# Mutating a minibinder against ribosome-binding factor A

The starting design is a 73-residue minibinder with two helices and a pair of strands between them, directed against bacterial ribosome-binding factor A.

Target sequence: MSTYQRPERVAQQLTQILSALLRQGVRDPRVTPLTITRVRMSPDLRVADINVVPLGGDGNGEELVAGLESATGFLRRQVGRQLRLRHTPELRFHLDTMLDQAIEMTRLLDRMSSEREE

Starting binder: SKAQLRAIFNFLKRFRDEYSEQWAAAADADDDEDDDELFQVGNGLISGRNRRRIKYVREKFDEARAILDELDQ

The binder's first helix lays I8, F11, L12 and F15 along the target helix running from M98 to M112. Its second helix meets the same stretch, with R53 and K60 forming salt bridges to target D100 and D110. Between the helices, binder L45 pairs backbones with target I36.

All structures here, and every verdict on whether binding rises, falls or holds, come from computation rather than measurement. Each candidate is built on and compared with the template, the best design so far.

## 1. Y19→N + R53→K

Carrying Y19→N + R53→K, the binder is essentially unchanged in predicted binding. The short asparagine loses the tyrosine's hydrogen bonds to target N51 and D96. Lysine still rests on target L99 and I103 but forms no salt bridge with D100. These polar links appear dispensable here, and the starting design remains the template.

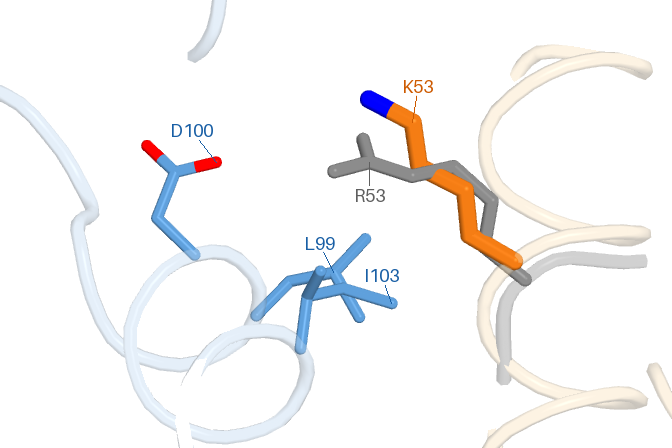
R53→K beside target L99, D100 and I103, with the old side chain gray, the new one orange and target residues blue. Here and below, any dashes link polar atoms that lie close in one sampled model; the discussion ignores those that don't recur across predictions.

## 2. Q4→L + Q40→E + L45→R + I67→M

With Q4→L + Q40→E + L45→R + I67→M, predicted binding goes up. Binder E40 gains a salt bridge to target R23. Binder R45 lies against target R23 and L55, despite the like charge, and its backbone now bonds to T35 instead of I36. Leucine offers target M112 a nonpolar partner, and methionine settles against target L109. Any of these could contribute, and all four mutations enter the template.

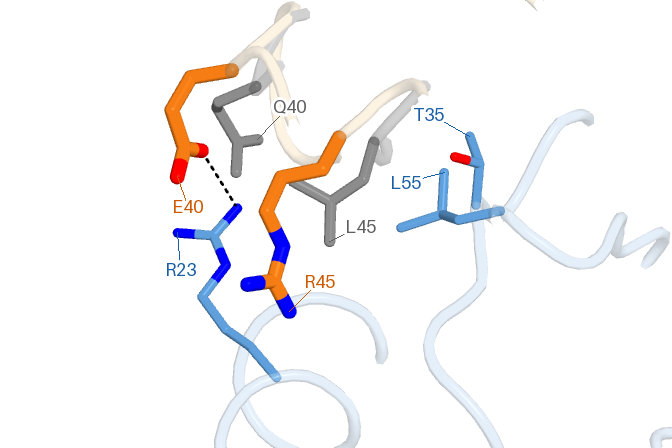
L45→R and Q40→E near target R23, T35 and L55, with the old binder laid onto the new pose.

## 3. F11→Y + L38→Y + N43→Y + M67→W

Predicted affinity for the F11→Y + L38→Y + N43→Y + M67→W variant stays about the same. Binder Y11 hydrogen-bonds to target Q101 but leaves M98, while Y38 and Y43 keep their predecessors' neighbors, target L55 and Q16. Tryptophan spreads beyond target L109 to M112, S113 and R116. The added bulk brings no evident benefit and is not kept.

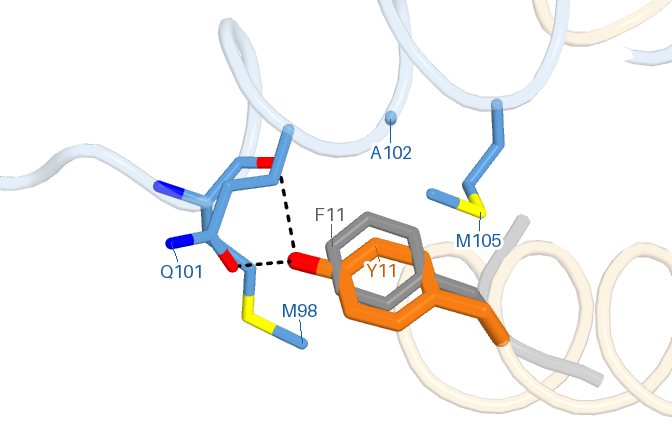
F11→Y among target M98, Q101, A102 and M105.

## 4. E18→N + E21→L + R45→P + Y56→L

If E18→N + E21→L + R45→P + Y56→L is introduced, the binder is expected to bind about equally well. Binder positions 18 and 21 make little or no contact either way. Proline preserves the backbone bond to target T35, suggesting that arginine is not required at 45. Leucine loses the tyrosine's hydrogen bond to target D110. The template stands.

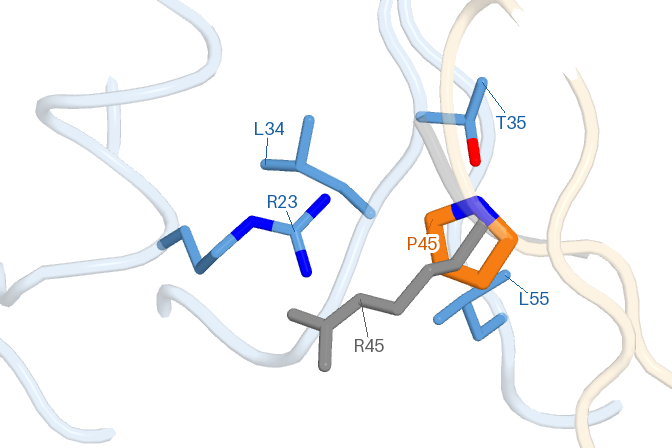
R45→P with target R23, L34, T35 and L55.

## 5. I8→F + E18→D

Should the binder carry I8→F + E18→D, its predicted affinity falls. Aspartate gains a salt bridge with target R38, but the larger ring at binder position 8 trades target L108 for T106, and binder L12 loses target M105. Disturbed nonpolar packing may outweigh the new charge pair, although the mutations are not separated. Both are dropped.

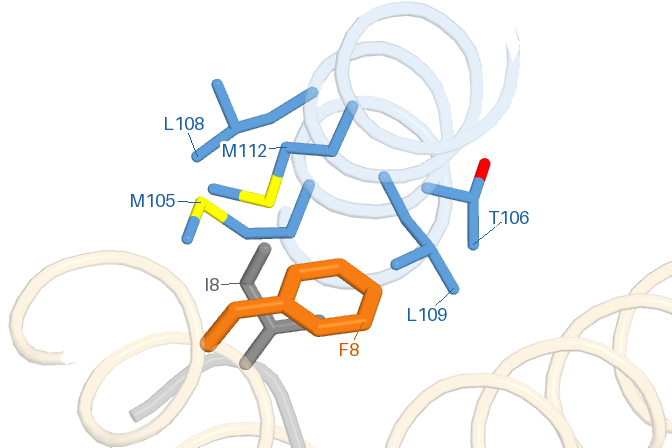
I8→F against target M105, T106, L108, L109 and M112.

## 6. F15→L + N43→P

Carrying F15→L + N43→P, the binder roughly matches the template in modelled binding. Leucine keeps target M98 but no longer reaches L99 or A102. Proline stays beside target Q16, without the backbone bond to R23. The contacts do not explain why these losses cost so little, and neither mutation is retained.

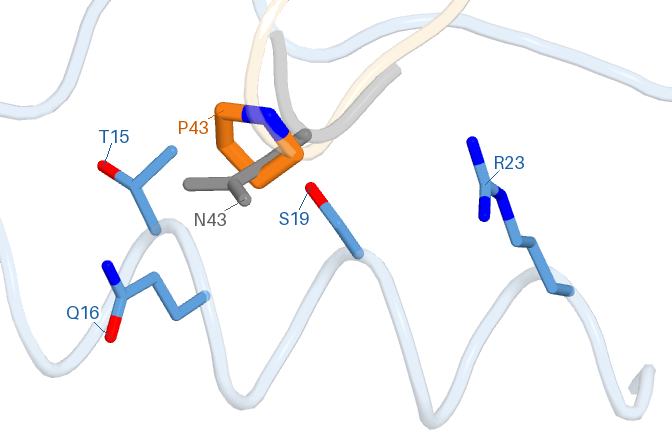
N43→P near target T15, Q16, S19 and R23.

## 7. S1→N + R49→K + R53→F + K60→E

Under S1→N + R49→K + R53→F + K60→E, computed binding goes down. Binder position 1 remains peripheral, and K49 finds a salt bridge with target D58. However, F53 gives up target L99 and D100, and E60 turns an attraction to target D110 into a meeting of like charges. That reversal is a plausible cause, and the candidate is discarded.

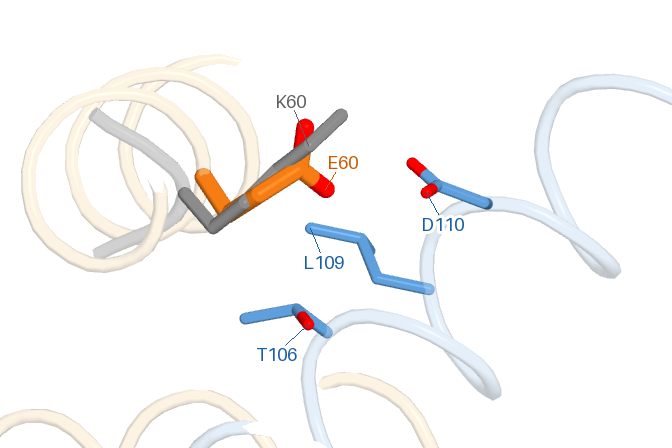
K60→E beside target T106, L109 and D110.

## 8. E40→Q + R53→M + K60→E + E63→D

Predicted affinity for the E40→Q + R53→M + K60→E + E63→D variant decreases. The binder's salt bridges to target R23, D100 and D110 disappear, and glutamate again faces D110. The shorter D63 loses a hydrogen bond to target S113 and only grazes L109. Charge complementarity probably matters, though no single loss can be blamed. The template is unaltered.

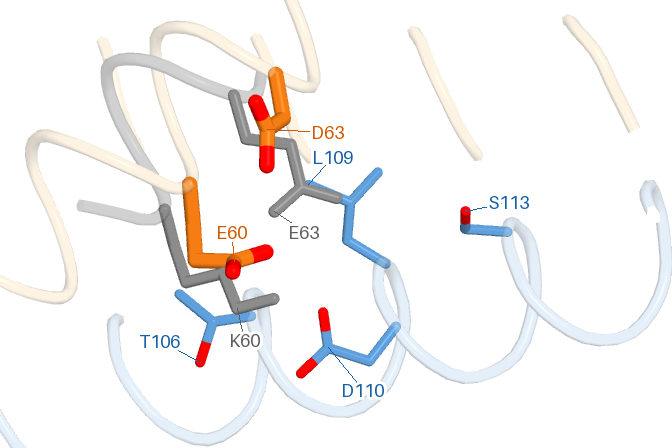
K60→E and E63→D with target T106, L109, D110 and S113.

## 9. F11→H + R53→H

If F11→H + R53→H is made, the binder is predicted to bind worse. The smaller, more polar ring at binder position 11 keeps target Q101 and M105 but loses M98 and A102. Binder H53 lacks the bridge to target D100, but so does the lysine tolerated in candidate 1, which points tentatively to position 11. Neither histidine is adopted.

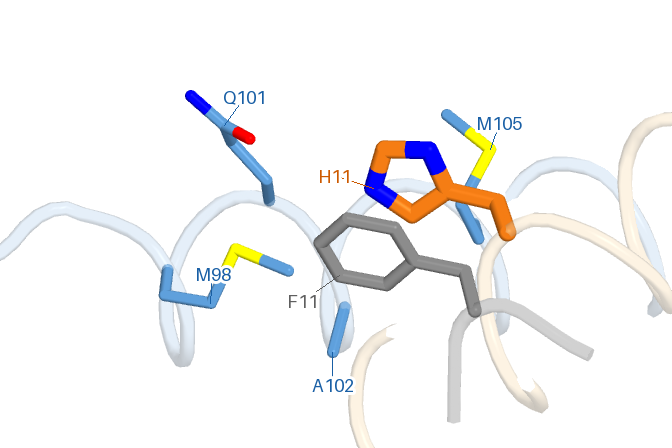
F11→H among target M98, Q101, A102 and M105.

## 10. E18→R + Q22→F

Should the binder carry E18→R + Q22→F, its predicted affinity rises. Both old side chains only skim the target. Arginine now lies along target M98, despite the nearby positive R38, and phenylalanine covers target T35 and L55. Binder S47 also pairs backbones with target L55. Added nonpolar contact is a likely reason for the gain, and both mutations join the template.

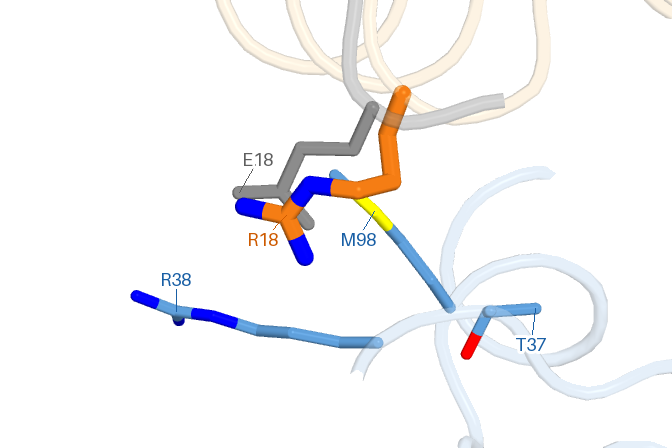
E18→R near target T37, R38 and M98.

## 11. L5→E + I8→L + L12→F + R45→Q

Carrying L5→E + I8→L + L12→F + R45→Q, the binder is impaired in predicted binding. Binder E5 gains a salt bridge to target R116, L8 adds target L109, and F12 exchanges target A102 for T106. Glutamine removes the like charge near target R23. These mostly favorable-looking contacts do not explain the decline, and the mutations are set aside.

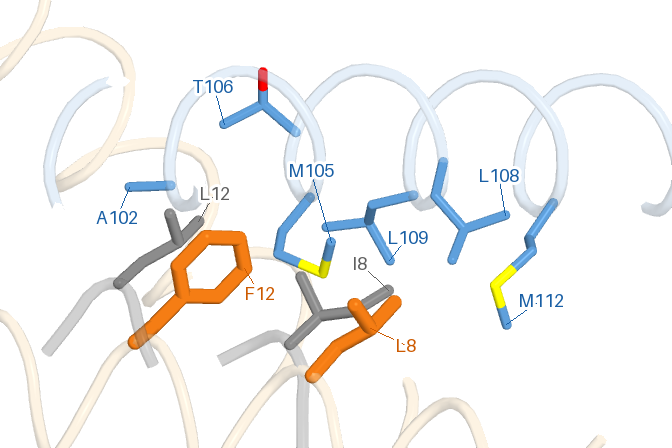
I8→L and L12→F against target A102, M105, T106, L108, L109 and M112.

## 12. G44→Q + E63→L

With G44→Q + E63→L, modelled binding stays about level. Where glycine hardly meets the target, glutamine fits against T35 and I36 and hydrogen-bonds to S19 and the I36 backbone. Leucine keeps target L109, shedding both the repulsion from D110 and the bond to S113. Binder F22 and I46 leave target L55, so gains and losses may cancel. The template is retained.

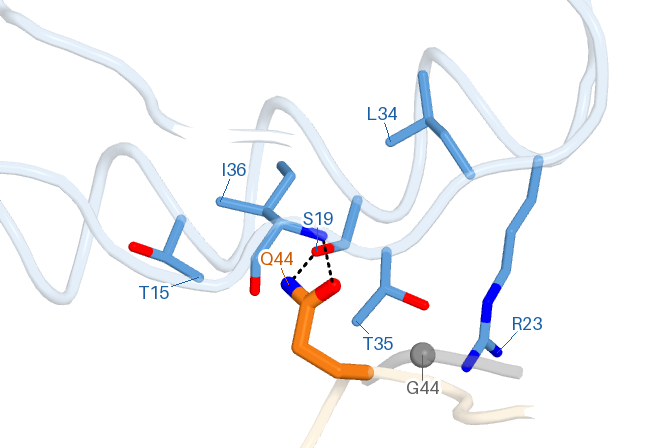
G44→Q with target T15, S19, R23, L34, T35 and I36.

## 13. G44→Q + L71→A

Predicted affinity for the G44→Q + L71→A variant is about that of the template. Glutamine repeats its bonds to target S19 and I36, and binder F22 and I46 again leave target L55. Because binder position 71 makes no lasting contact either way, G44→Q seems roughly neutral by itself. The pair is not carried forward.

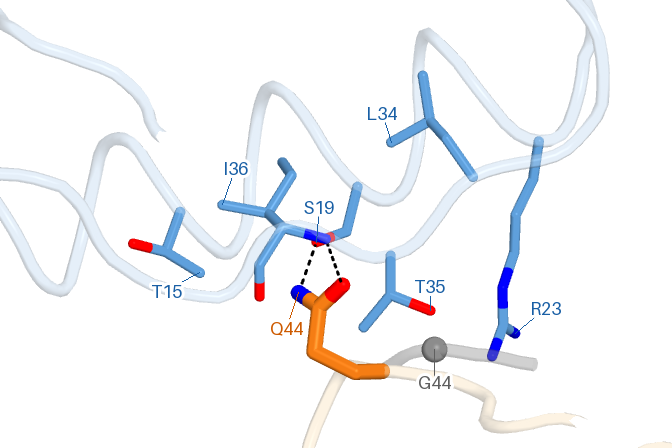
G44→Q beside target T15, S19, R23, L34, T35 and I36.

## 14. L5→M + F22→I + I54→R + E63→K

If L5→M + F22→I + I54→R + E63→K is introduced, the binder is expected to bind far worse. Binder M5 keeps target M112, and K63 even gains a salt bridge with target D110. But I22 loses the phenylalanine's hold on target T35 and L55, and R54 puts a charge against nonpolar target L99. Either could underlie the large drop, and all four mutations are rejected.

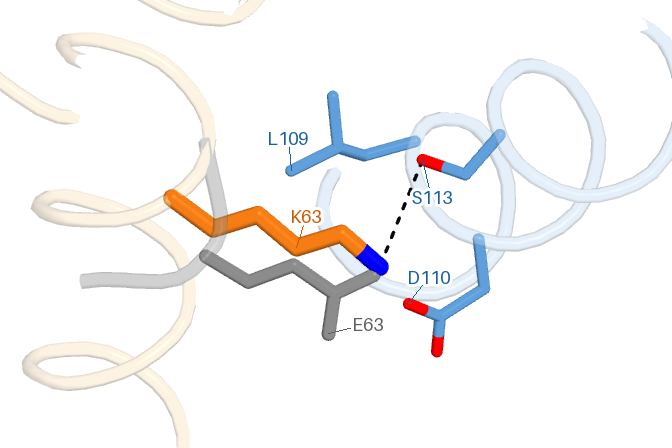
E63→K near target L109, D110 and S113.

## 15. L5→M + I8→H + R53→F + K60→T

Should the binder carry L5→M + I8→H + R53→F + K60→T, its computed affinity declines. Binder M5 parts from target M112, and the polar H8 trades target L108 for L109. The bridges to target D100 and D110 vanish, while binder E63 and M67 lose target L109. Both helices appear to hold less well, and the template stays.

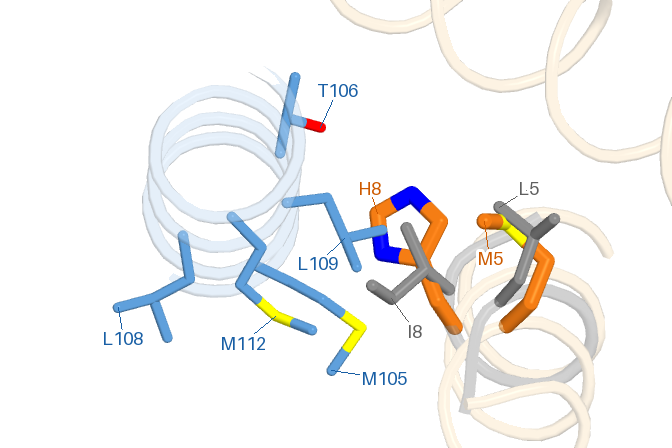
I8→H and L5→M with target M105, T106, L108, L109 and M112.

## 16. G44→Q + N50→M

Carrying G44→Q + N50→M, the binder is improved in predicted binding. Glutamine again bonds to target S19 and I36. Methionine abandons the asparagine's bond to the target L55 backbone and merely brushes L99. Since G44→Q gives no gain with its earlier partners, N50→M or the combination is probably responsible, though methionine's sparse contacts do not show how. Both enter the template.

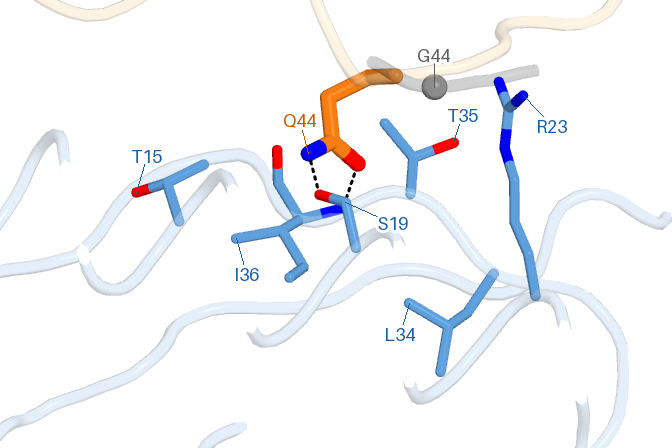
G44→Q among target T15, S19, R23, L34, T35 and I36.

## 17. L12→F + L38→P

Under L12→F + L38→P, predicted binding holds about steady. Phenylalanine shifts from target A102 to M105 and T106, and proline loses the leucine's contact with target L55. This tolerance suggests that L12→F is not solely responsible for the decline in candidate 11. Neither mutation is kept.

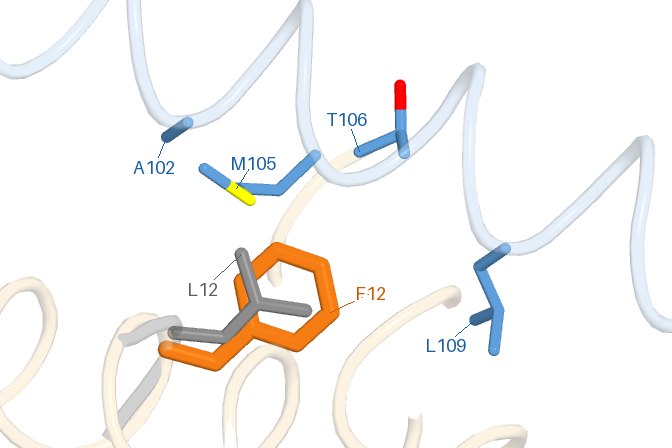
L12→F against target A102, M105, T106 and L109.

## The best design and what the target favors

The best design is candidate 16, which carries Q4→L + E18→R + Q22→F + Q40→E + G44→Q + L45→R + N50→M + I67→M. Its predicted binding is far better than that of the start, and its interface is modelled with confidence.

Final binder: SKALLRAIFNFLKRFRDRYSEFWAAAADADDDEDDDELFEVGNQRISGRMRRRIKYVREKFDEARAMLDELDQ

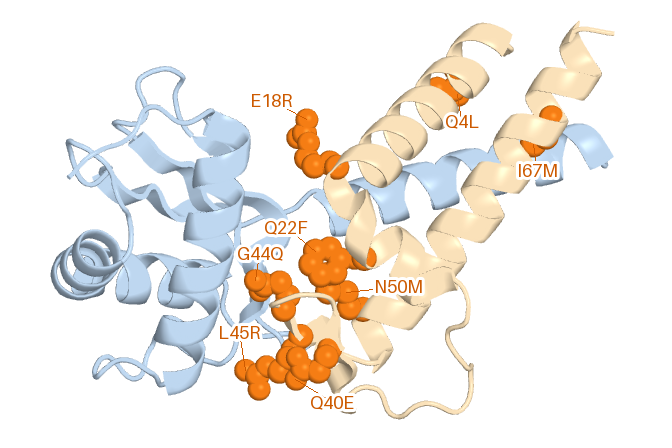
The final complex, with the target pale blue, the binder pale orange and side chains that differ from the start as orange spheres.

The predictions favor a largely nonpolar face against the target helix from M98 to M112. Binder L4, L5, I8, F11, L12 and F15 supply it from the first helix, and I54, V57, A64 and M67 from the second. Position 8 appears best left aliphatic and position 11 a large aromatic. Around this face, the favored binder charges are positive at 60, opposite target D110, and negative at 40, opposite target R23. Position 53 does best with a long basic side chain, although its bridge to target D100 seems optional.

Near the target strand from T35 to R38, the favored design pairs R18 with an aromatic at 22, and Q44 with M50, while position 45 provides a backbone hydrogen bond. Most mutations are tested in groups, so these preferences remain inferences. The predictions argue against an acid at binder position 60, histidine at 8 or 11, a charge at 54 and loss of the ring at 22, and a new salt bridge is no assurance of better binding.